# Antibody Fv swaps against a DUF2283 domain-containing protein

Target, a DUF2283 domain-containing protein from the Terrabacteria group: MESTSANGDHQHEHVFQEVYLSNAVAISEETTHGTVTLELFERGLVMHMEKEEGLELARAFTALARYLED

Starting Fv (heavy chain H: and light chain L:, each numbered sequentially; unprefixed residues are the target's): VH: EVQLVESGGGLVQPKGSLKLSCAASGFTFSNYSMNWVRQAPGKGLEWVARIMSKNFKYATYYADSVKDRFTISRDDSQSMLYLQMNNLKTEDTAMYYCVRLVEIVDGGYYAKYFDYWGQGTLVTVSA VL: DIQMTQSTSSLSASLGDRVTISCRASQDVNNYLNWYQQKPDGTVKVLIYYADNLQSGVPSRFSGSGSGTDYSLTISNLEQEDIATYFCQQNLYRPPTFGGGTKLEIK

In silico complex, binder last:
């Protein structure tokens, strides 16, 4: 899936919506193409995710959270 | 045609207050994060504040130099952006620009930049 | 905050010249680097985003290059309308920060 065509970027608005937002982290979705972006503002990290990648990371971080809380 | 038109600048004494406005047209205002960027006379550009779109619940962010003194707000029904400036200092003297933030995702990269700028409104803070 | 340095504050060139304006970031900004043009009347527009992408409507004589901490804006075949001040800006870290600007004058 392409996020935009060469003409689409300048003729169509890119609309993003919040998945998660804090002072340190943003996860957002570009609503037309479903592209998901993770930003770690203090680390200068930007990462794009497809659905399958996002679900795998969610499983990994859920495991991490359980480890840290227990 | 995208247009951003600032107003409300003027001369004000230190510790005074002033409210800037920006009228937006030519785009779906509620879909965009909006910003104020300023330029002191003879100096460079400094980002001041951001208010995110409705989809981000209008989250706000401020430069440290204006935090707790300035409040950014928006009225999507009127396509208006505002900057309430309180406890003004001489260092706040600048041209204030209303600026639209564009976010794009293209071919594995993500970009954020200020694509449309208003003409600016001048704020002068002097004793 | 990320410091953006444009070591040349003022630059003078002739019509038709090729000029290069440099920008250095205090740390790696991973191509999240934009270029803006401010005309003498104060109007500002974006020229280049994400290091080397040309904004629609900007003449192809403008180009961007670089990576990591070192970036450049090149203007080929300089024209009278290119009299302006040019600012780089990083948008990877918060807050977004600008270089000090490079004022371009035509001889």
């Amino acid at each position: 899936m392409e996020s935009t065509s060469a003409n689409g970027d300048h003729q169509h608005e890119h609309v993003f919506q919040e998945v998660y937002l804090s002072n340190a982290v943003a996860i957002s979705e570009e609503t037309t193409h479903g592209t998901v972006t993770l930003e770690l503002f203090e680390r200068g990290l930007v990462m794009h995710m497809e659905k399958e990648e996002g679900l795998e990371l969610a499983r990994a971080f859920t495991a991490l959270a359980r480890y840290l809380e227990d | 045609e995208v247009q951003l038109v600032e107003s409300g600048g003027g001369l004000v004494q230190p510790k005074g207050s002033l409210k800037l406005s920006c009228a937006a047209s030519g785009f779906t205002f509620s879909n965009y994060s909006m910003n104020w960027v300023r330029q002191a006379p003879g100096k460079g550009l400094e980002w001041v504040a951001r208010i995110m779109s409705k989809n981000f619940k209008y989250a706000t962010y401020y430069a440290d130099s204006v935090k707790d003194r300035f409040t950014i707000s928006r009225d999507d029904s009127q396509s208006m952006l505002y900057l309430q400036m309180n406890n003004l200092k001489t260092e706040d003297t600048a041209m204030y620009y209303c600026v639209r933030l564009v976010e794009i995702v293209d071919g594995g990269y993500y970009a954020k930049y200020f694509d449309y700028w208003g003409q600016g409104t001048l704020v002068t803070v002097s004793a | 905050d990320i410091q953006m340095t444009q070591s040349t504050s003022s630059l003078s060139a002739s019509l038709g010249d090729r000029v290069t304006i440099s920008c250095r970031a205090s740390q790696d900004v991973n191509n999240y680097l934009n270029w803006y043009q401010q005309k003498p009347d104060g109007t500002v527009k974006v020229l280049i985003y994400y290091a080397d992408n040309l904004q629609s409507g900007v003449p192809s004589r403008f180009s961007g290059s670089g990576s990591g901490t070192d970036y450049s804006l090149t203007i080929s075949n300089l024209e009278q309308e290119d009299i302006a001040t040019y600012f780089c800006q990083q948008n990877l870290y918060r807050p977004p920060t600008f270089g000090g600007g490079t004022k371009l004058e035509i001889k």

Nothing here was measured: all structures and effects on binding came from a model.

## H:N31L, H:Y32L and L:Y32I

In CDR-H1, H:Asn31 rested on Val15 and H:Tyr32 on Glu13, while L:Tyr32 in CDR-L1 lay against Val46. With all three swapped, predicted binding was much weaker. The mutant had no reliable pose. Aliphatic side chains may have replaced the tyrosine rings poorly, but no single swap could be blamed.

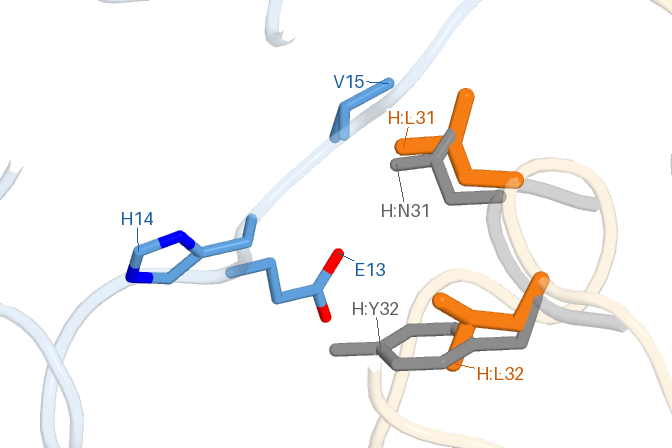
H:N31L and H:Y32L overlaid on the earlier pose near Glu13, His14 and Val15, with old side chains gray, new ones orange and target residues blue. Here and below, any dashes link polar atoms that lie close in one sampled model; a bond that most other predictions lack is treated as absent in the text.

## H:Y110L and L:Y32K

H:Tyr110 in CDR-H3 covered Phe16, Thr37, Glu39, Val46 and His48, with a backbone hydrogen bond to His48. L:Tyr32 also touched Val46. The calculation strongly disfavored this pair. It could not place the mutant confidently. A charged lysine beside hydrophobic Val46 was a plausible cause, though the leucine's share was unknown.

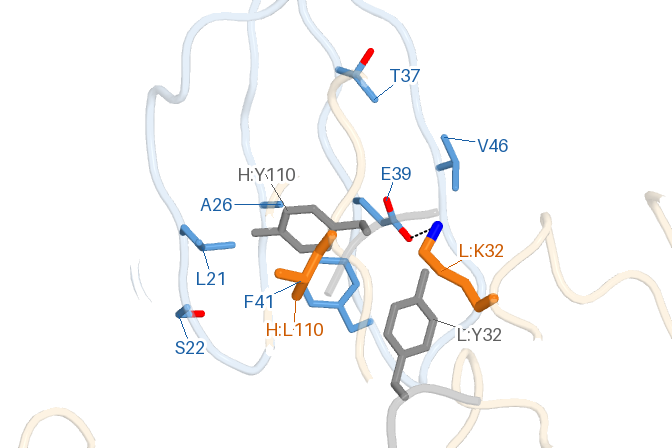
H:Y110L and L:Y32K, with target residues including Thr37, Glu39, Phe41 and Val46.

## L:S56N and L:R94I

L:Ser56 in CDR-L2 had no lasting target contact, whereas L:Arg94 in CDR-L3 lay against Phe41. These swaps were predicted to weaken binding. No dependable pose emerged. Arginine's flat, charged tip suits an aromatic ring, so its loss was the likelier cause.

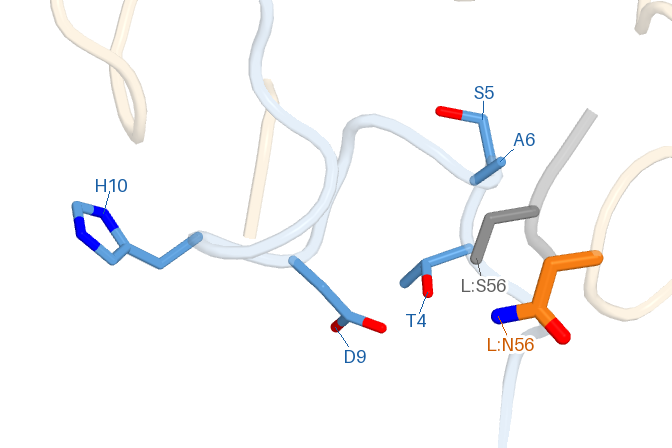
L:S56N near Thr4, Ser5, Ala6, Asp9 and His10.

## H:R100K, H:Y109Q and L:Y93W

In CDR-H3, H:Arg100 made no persistent contact and H:Tyr109 only grazed His48. L:Tyr93 in CDR-L3 sat against Arg43 and Gly44. Predicted binding was stronger, and this mutant became the working design.

L:Trp93 kept the same partners, while H:Lys100 and H:Gln109 had no stable ones. H:Val105 traded Thr35 for His48, and H:Tyr110 lost its backbone hydrogen bond. The larger indole may have covered Arg43 and Gly44 better, but the three swaps shared the credit.

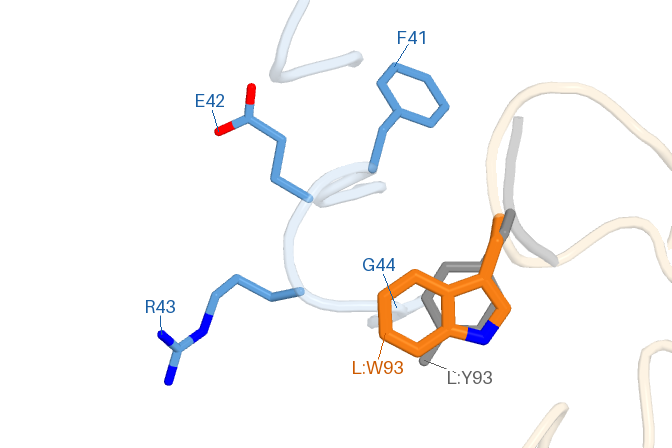
L:Y93W beside Phe41, Glu42, Arg43 and Gly44.

## H:F56E and H:I104H

H:Phe56 in CDR-H2 spanned the strand residues Phe16, Gln17, Glu18 and Ser28, and H:Ile104 in CDR-H3 touched His14. The predicted effect was strongly negative. The model found no convincing pose. Glutamate removed an aromatic surface and put negative charge near Glu18, either of which could have hurt, as could the histidine.

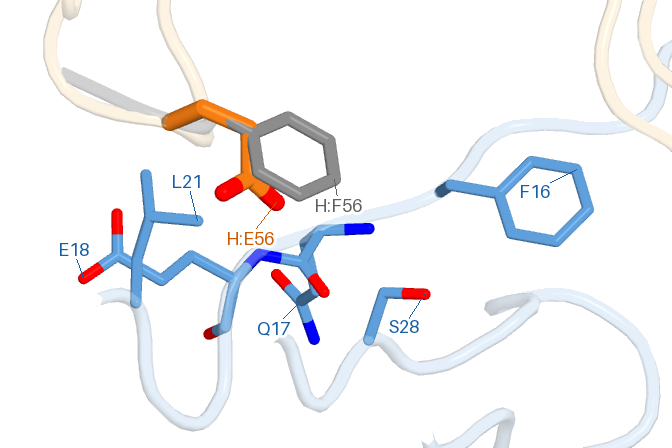
H:F56E overlaid on the earlier pose, with Phe16, Gln17, Glu18, Leu21 and Ser28.

## H:I104P

Here H:Ile104, which leaned on His14, was swapped alone. Proline was predicted to destabilize the complex severely. The binding mode became uncertain. Proline restricts the backbone and lacks an amide hydrogen, so it may have distorted the stretch of CDR-H3 running alongside His14.

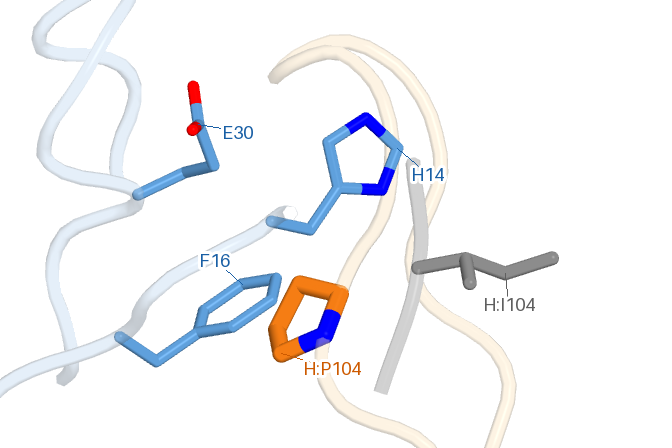
H:I104P overlaid on the earlier pose, with His14, Phe16 and Glu30.

## H:F56V and H:V105L

H:Phe56 lay across Phe16, Gln17, Glu18 and Ser28. H:Val105 in CDR-H3 touched Phe16, Glu30 and His48 and made a backbone hydrogen bond to His14. The pair was disfavored by the calculation. Its pose was unresolved. Both swaps kept hydrophobic character, which pointed to shape: valine was perhaps too short at H:56, or leucine too long at H:105.

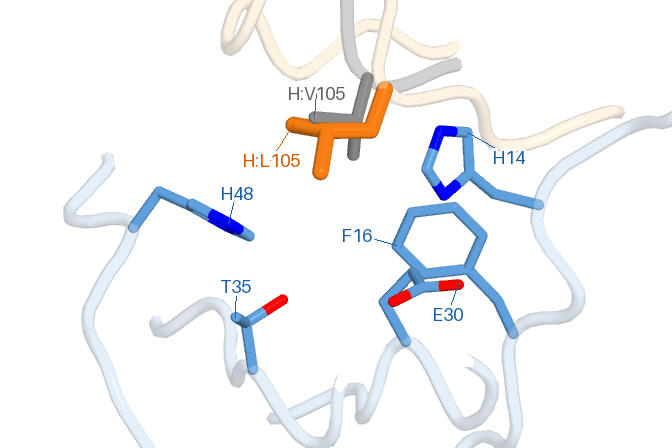
H:V105L among His14, Phe16, Glu30, Thr35 and His48.

## H:V105W

This swap changed only H:Val105, nestled against Phe16, Glu30 and His48. Predicted binding was weaker.

Tryptophan kept the His14 backbone bond and the His48 contact and reached Thr35, but lost Phe16 and Glu30. Around Glu13, H:Lys100 formed a salt bridge and H:Val102 made contact, while the like-charged H:Asp115 came close. The indole was probably too bulky to sit against Phe16 as valine had.

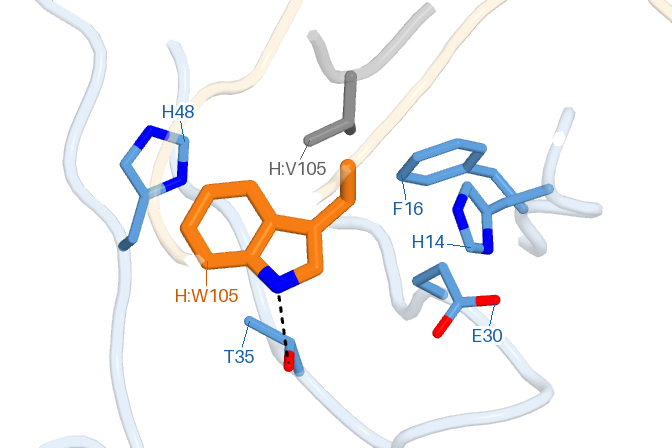
H:V105W with His14, Phe16, Glu30, Thr35 and His48.

## H:Y110V

In the working design, H:Tyr110 touched Phe16, Thr37, Val46 and His48 on the target's strands. Valine was predicted to strengthen binding, and the swap was carried forward.

H:Val110 retained Thr37, Val46 and His48, and the pose shifted. New hydrogen bonds joined the backbones of H:Gly108 and His48 and linked the H:Asn55 backbone to Gln17, while H:Val105 settled against His14. A compact side chain probably let the loop sit closer. The ring was therefore dispensable, suggesting that the earlier H:Y110L mutant had suffered from L:Y32K or from leucine's different shape.

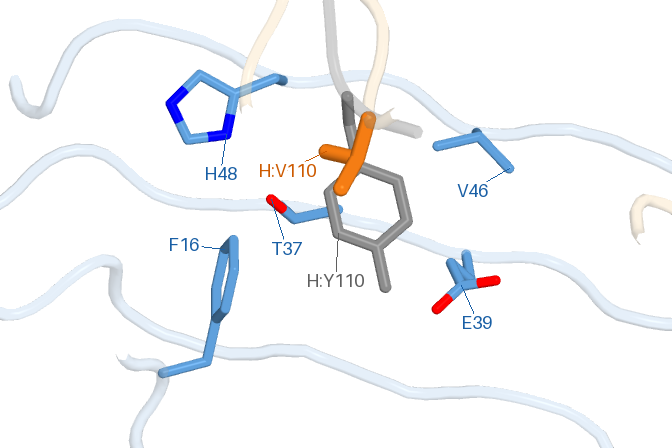
H:Y110V facing Phe16, Thr37, Glu39, Val46 and His48.

## H:K112N

H:Lys112 in CDR-H3 formed a salt bridge with Glu39. The swap was predicted to weaken binding sharply. No trustworthy pose remained. Asparagine is shorter and neutral, so the likely cause was losing the charge partner for Glu39.

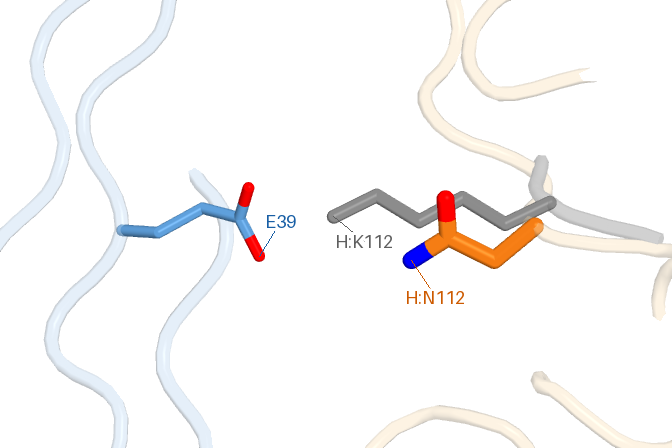
H:K112N overlaid on the earlier pose beside Glu39.

## H:F56L and H:G108L

H:Phe56 covered Phe16, Gln17, Glu18 and Ser28, and H:Gly108 in CDR-H3 paired its backbone with that of His48. Predicted binding was far weaker.

H:Leu108 kept the backbone bond, but H:Leu56 fell short of Ser28. H:Asn55 lost its hydrogen bonds to Phe16 and Gln17, and H:Lys57 its salt bridge to Glu18. With the losses clustered in CDR-H2, the phenyl ring may have been bracing its neighbors, although H:G108L could have contributed.

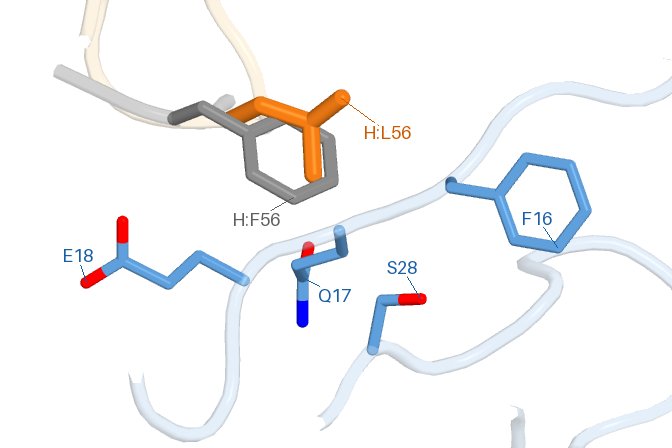
H:F56L against Phe16, Gln17, Glu18 and Ser28.

## L:L92K

L:Leu92 in CDR-L3 rested on Gly44. Lysine was disfavored by the calculation. It still touched Gly44, but H:Val110 lost Thr37. A positive charge probably suited this spot poorly, between Arg43 and hydrophobic Val46.

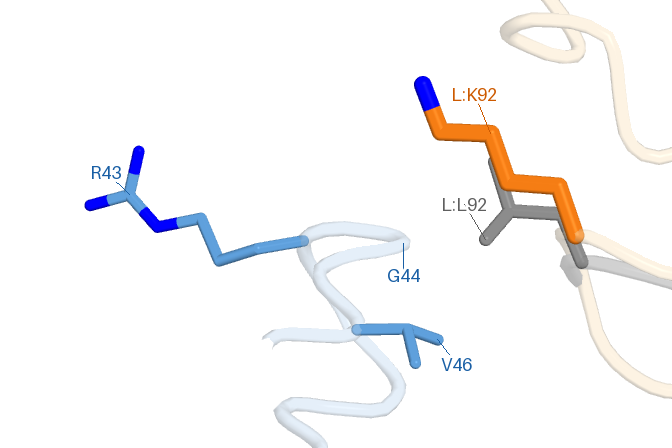
L:L92K near Arg43, Gly44 and Val46.

## H:N55Y, H:I104Y and L:Y32M

H:Asn55 in CDR-H2 hydrogen-bonded along Phe16, Gln17 and Glu18. H:Ile104 only brushed His12, Glu13 and His14, and L:Tyr32 lay on Val46. Together the swaps were predicted to destabilize the complex greatly.

The pose moved. H:Tyr55 touched Val15 and Gln17 but kept only the Glu18 backbone bond. H:Tyr104 reached Ala6, and both L:Met32 and L:Leu92 contacted Val46. The bond between H:Gly108 and His48 disappeared, as did packing on His14 and Thr37. The new contacts apparently could not repay the lost hydrogen bonds, though no swap was isolated.

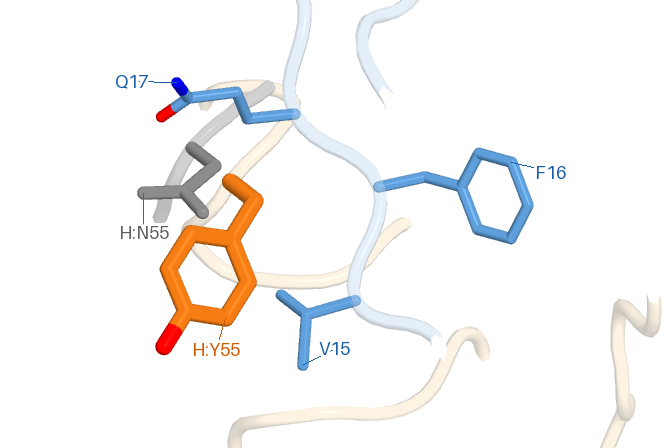
H:N55Y alongside Val15, Phe16 and Gln17.

## H:G107F

H:Gly107 in CDR-H3 made only glancing contact with His48. The predicted effect of phenylalanine was negative. The pose shifted, and the ring merely skimmed Met1. It found no pocket, and the loop may have needed glycine's flexibility.

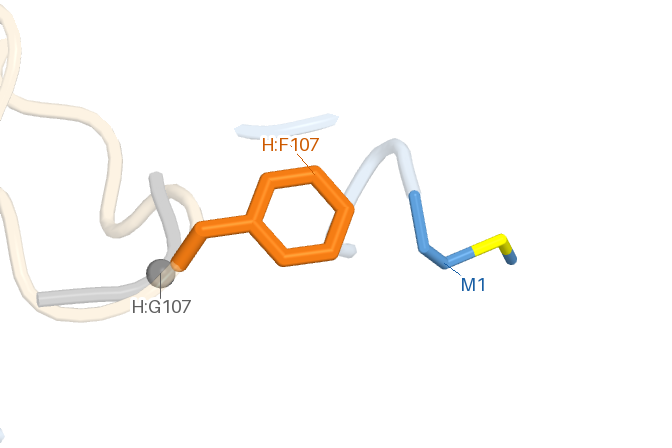
H:G107F with the target's Met1.

## H:N31T

H:Asn31 sat against Val15 in a target loop. Predicted binding was essentially unchanged, and the working design kept its asparagine. Threonine preserved the contact, although H:Val110 lost Thr37. Either small polar residue seemed adequate here.

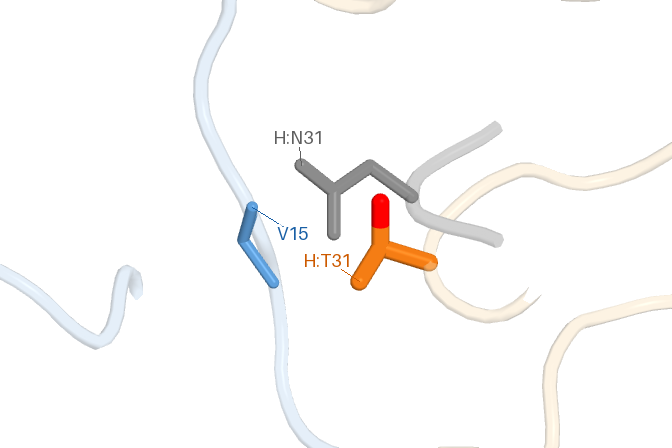
H:N31T next to Val15.

## H:N31R, H:F56Y and H:Y113K

H:Asn31 touched Val15, H:Phe56 spanned Phe16, Gln17, Glu18 and Ser28, and H:Tyr113 in CDR-H3 had no regular target partner. This combination was predicted to weaken binding.

H:Arg31 hardly reached Val15. H:Tyr56 gained a hydrogen bond to Ser28 but gave up Gln17, and H:Lys113 stayed out of contact. Looser packing may have outweighed the new bond, or lysine may have unsettled CDR-H3 from within.

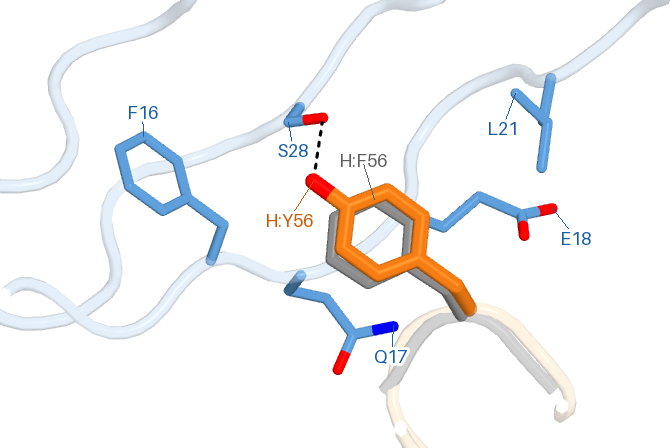
H:F56Y with Phe16, Gln17, Glu18, Leu21 and Ser28.

## H:Y32A and L:R94S

H:Tyr32 both pressed against Glu13 and hydrogen-bonded to it, while L:Arg94 lay on Phe41. The calculation heavily disfavored these swaps. The mutant could not be positioned with confidence. Both side chains were probably too short to reach their partners, removing two separate supports at once.

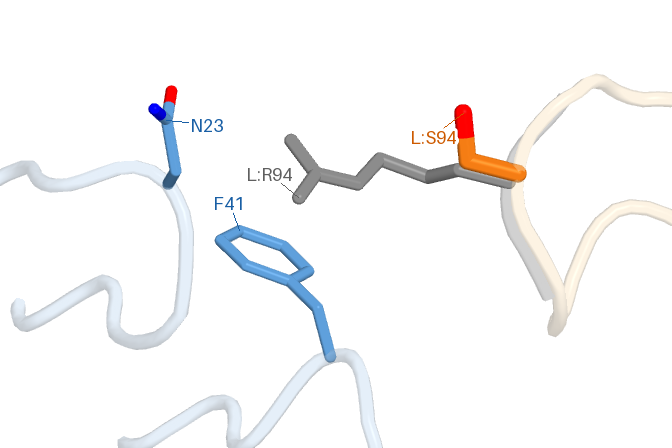
L:R94S overlaid on the earlier pose, with Asn23 and Phe41.

## H:Y113F and H:D115S

In CDR-H3, H:Tyr113 had no sustained target contact, and H:Asp115 sat close to Glu13, another acid. The pair was predicted to stabilize the complex, and it entered the working design.

Neither new residue held a contact with the target. Serine probably relieved repulsion with Glu13, which in this mutant formed a salt bridge with H:Lys100. A contribution from H:Y113F could not be excluded.

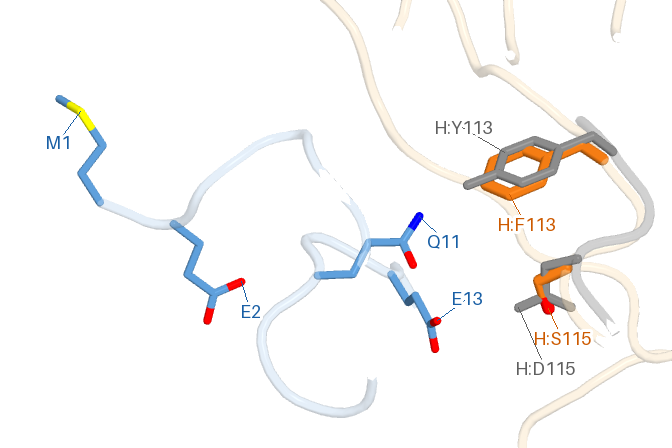
H:Y113F and H:D115S, with Met1, Glu2, Gln11 and Glu13.

## The best design

That mutant was the best overall, carrying H:R100K, H:Y109Q, H:Y110V, H:Y113F, H:D115S and L:Y93W. Its predicted binding was much stronger than that of the starting Fv, and its interface was modelled with confidence.

Final sequence: VH: EVQLVESGGGLVQPKGSLKLSCAASGFTFSNYSMNWVRQAPGKGLEWVARIMSKNFKYATYYADSVKDRFTISRDDSQSMLYLQMNNLKTEDTAMYYCVKLVEIVDGGQVAKFFSYWGQGTLVTVSA VL: DIQMTQSTSSLSASLGDRVTISCRASQDVNNYLNWYQQKPDGTVKVLIYYADNLQSGVPSRFSGSGSGTDYSLTISNLEQEDIATYFCQQNLWRPPTFGGGTKLEIK

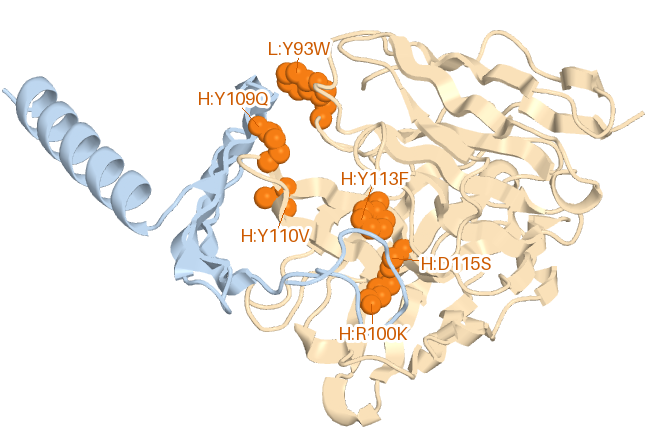
The whole final complex, with the target pale blue, the binder pale orange and side chains that differ from the start as orange spheres.

## What this target wants from a binder

The predictions favored a close fit against the target's strands. In CDR-H2, that meant H:Asn55 hydrogen-bonding along Phe16 to Glu18, with H:Phe56 lying across the same stretch. Every mutant that replaced either was disfavored, though each carried other swaps too. In CDR-H3, compact valines at H:105 and H:110 suited the surface around Phe16 and His48, both of which they touched in the final model. Glycines at H:107 and H:108 and backbone bonds to His14 and His48 completed that fit.

The calculation also favored positive partners for the target's acids: H:Lys112 for Glu39, the best-supported case, along with H:Lys57 for Glu18 and H:Lys100 for Glu13. Near Glu13, the best design also had H:Tyr32 as a hydrogen-bond partner and a neutral residue at H:115.

On the light chain, the favored arrangement put L:Tyr32 on Val46, hydrophobic L:Leu92 on Gly44 and a large aromatic at L:93 over Arg43 and Gly44. L:Arg94 lay on Phe41 and hydrogen-bonded to the Asn23 backbone. At H:31 in the heavy chain, asparagine or threonine served equally well.

The predictions argued against proline at H:104, bulky rings at H:105 or H:107, lysine at L:92, losing the charge at H:112, and probably any acid close to Glu13.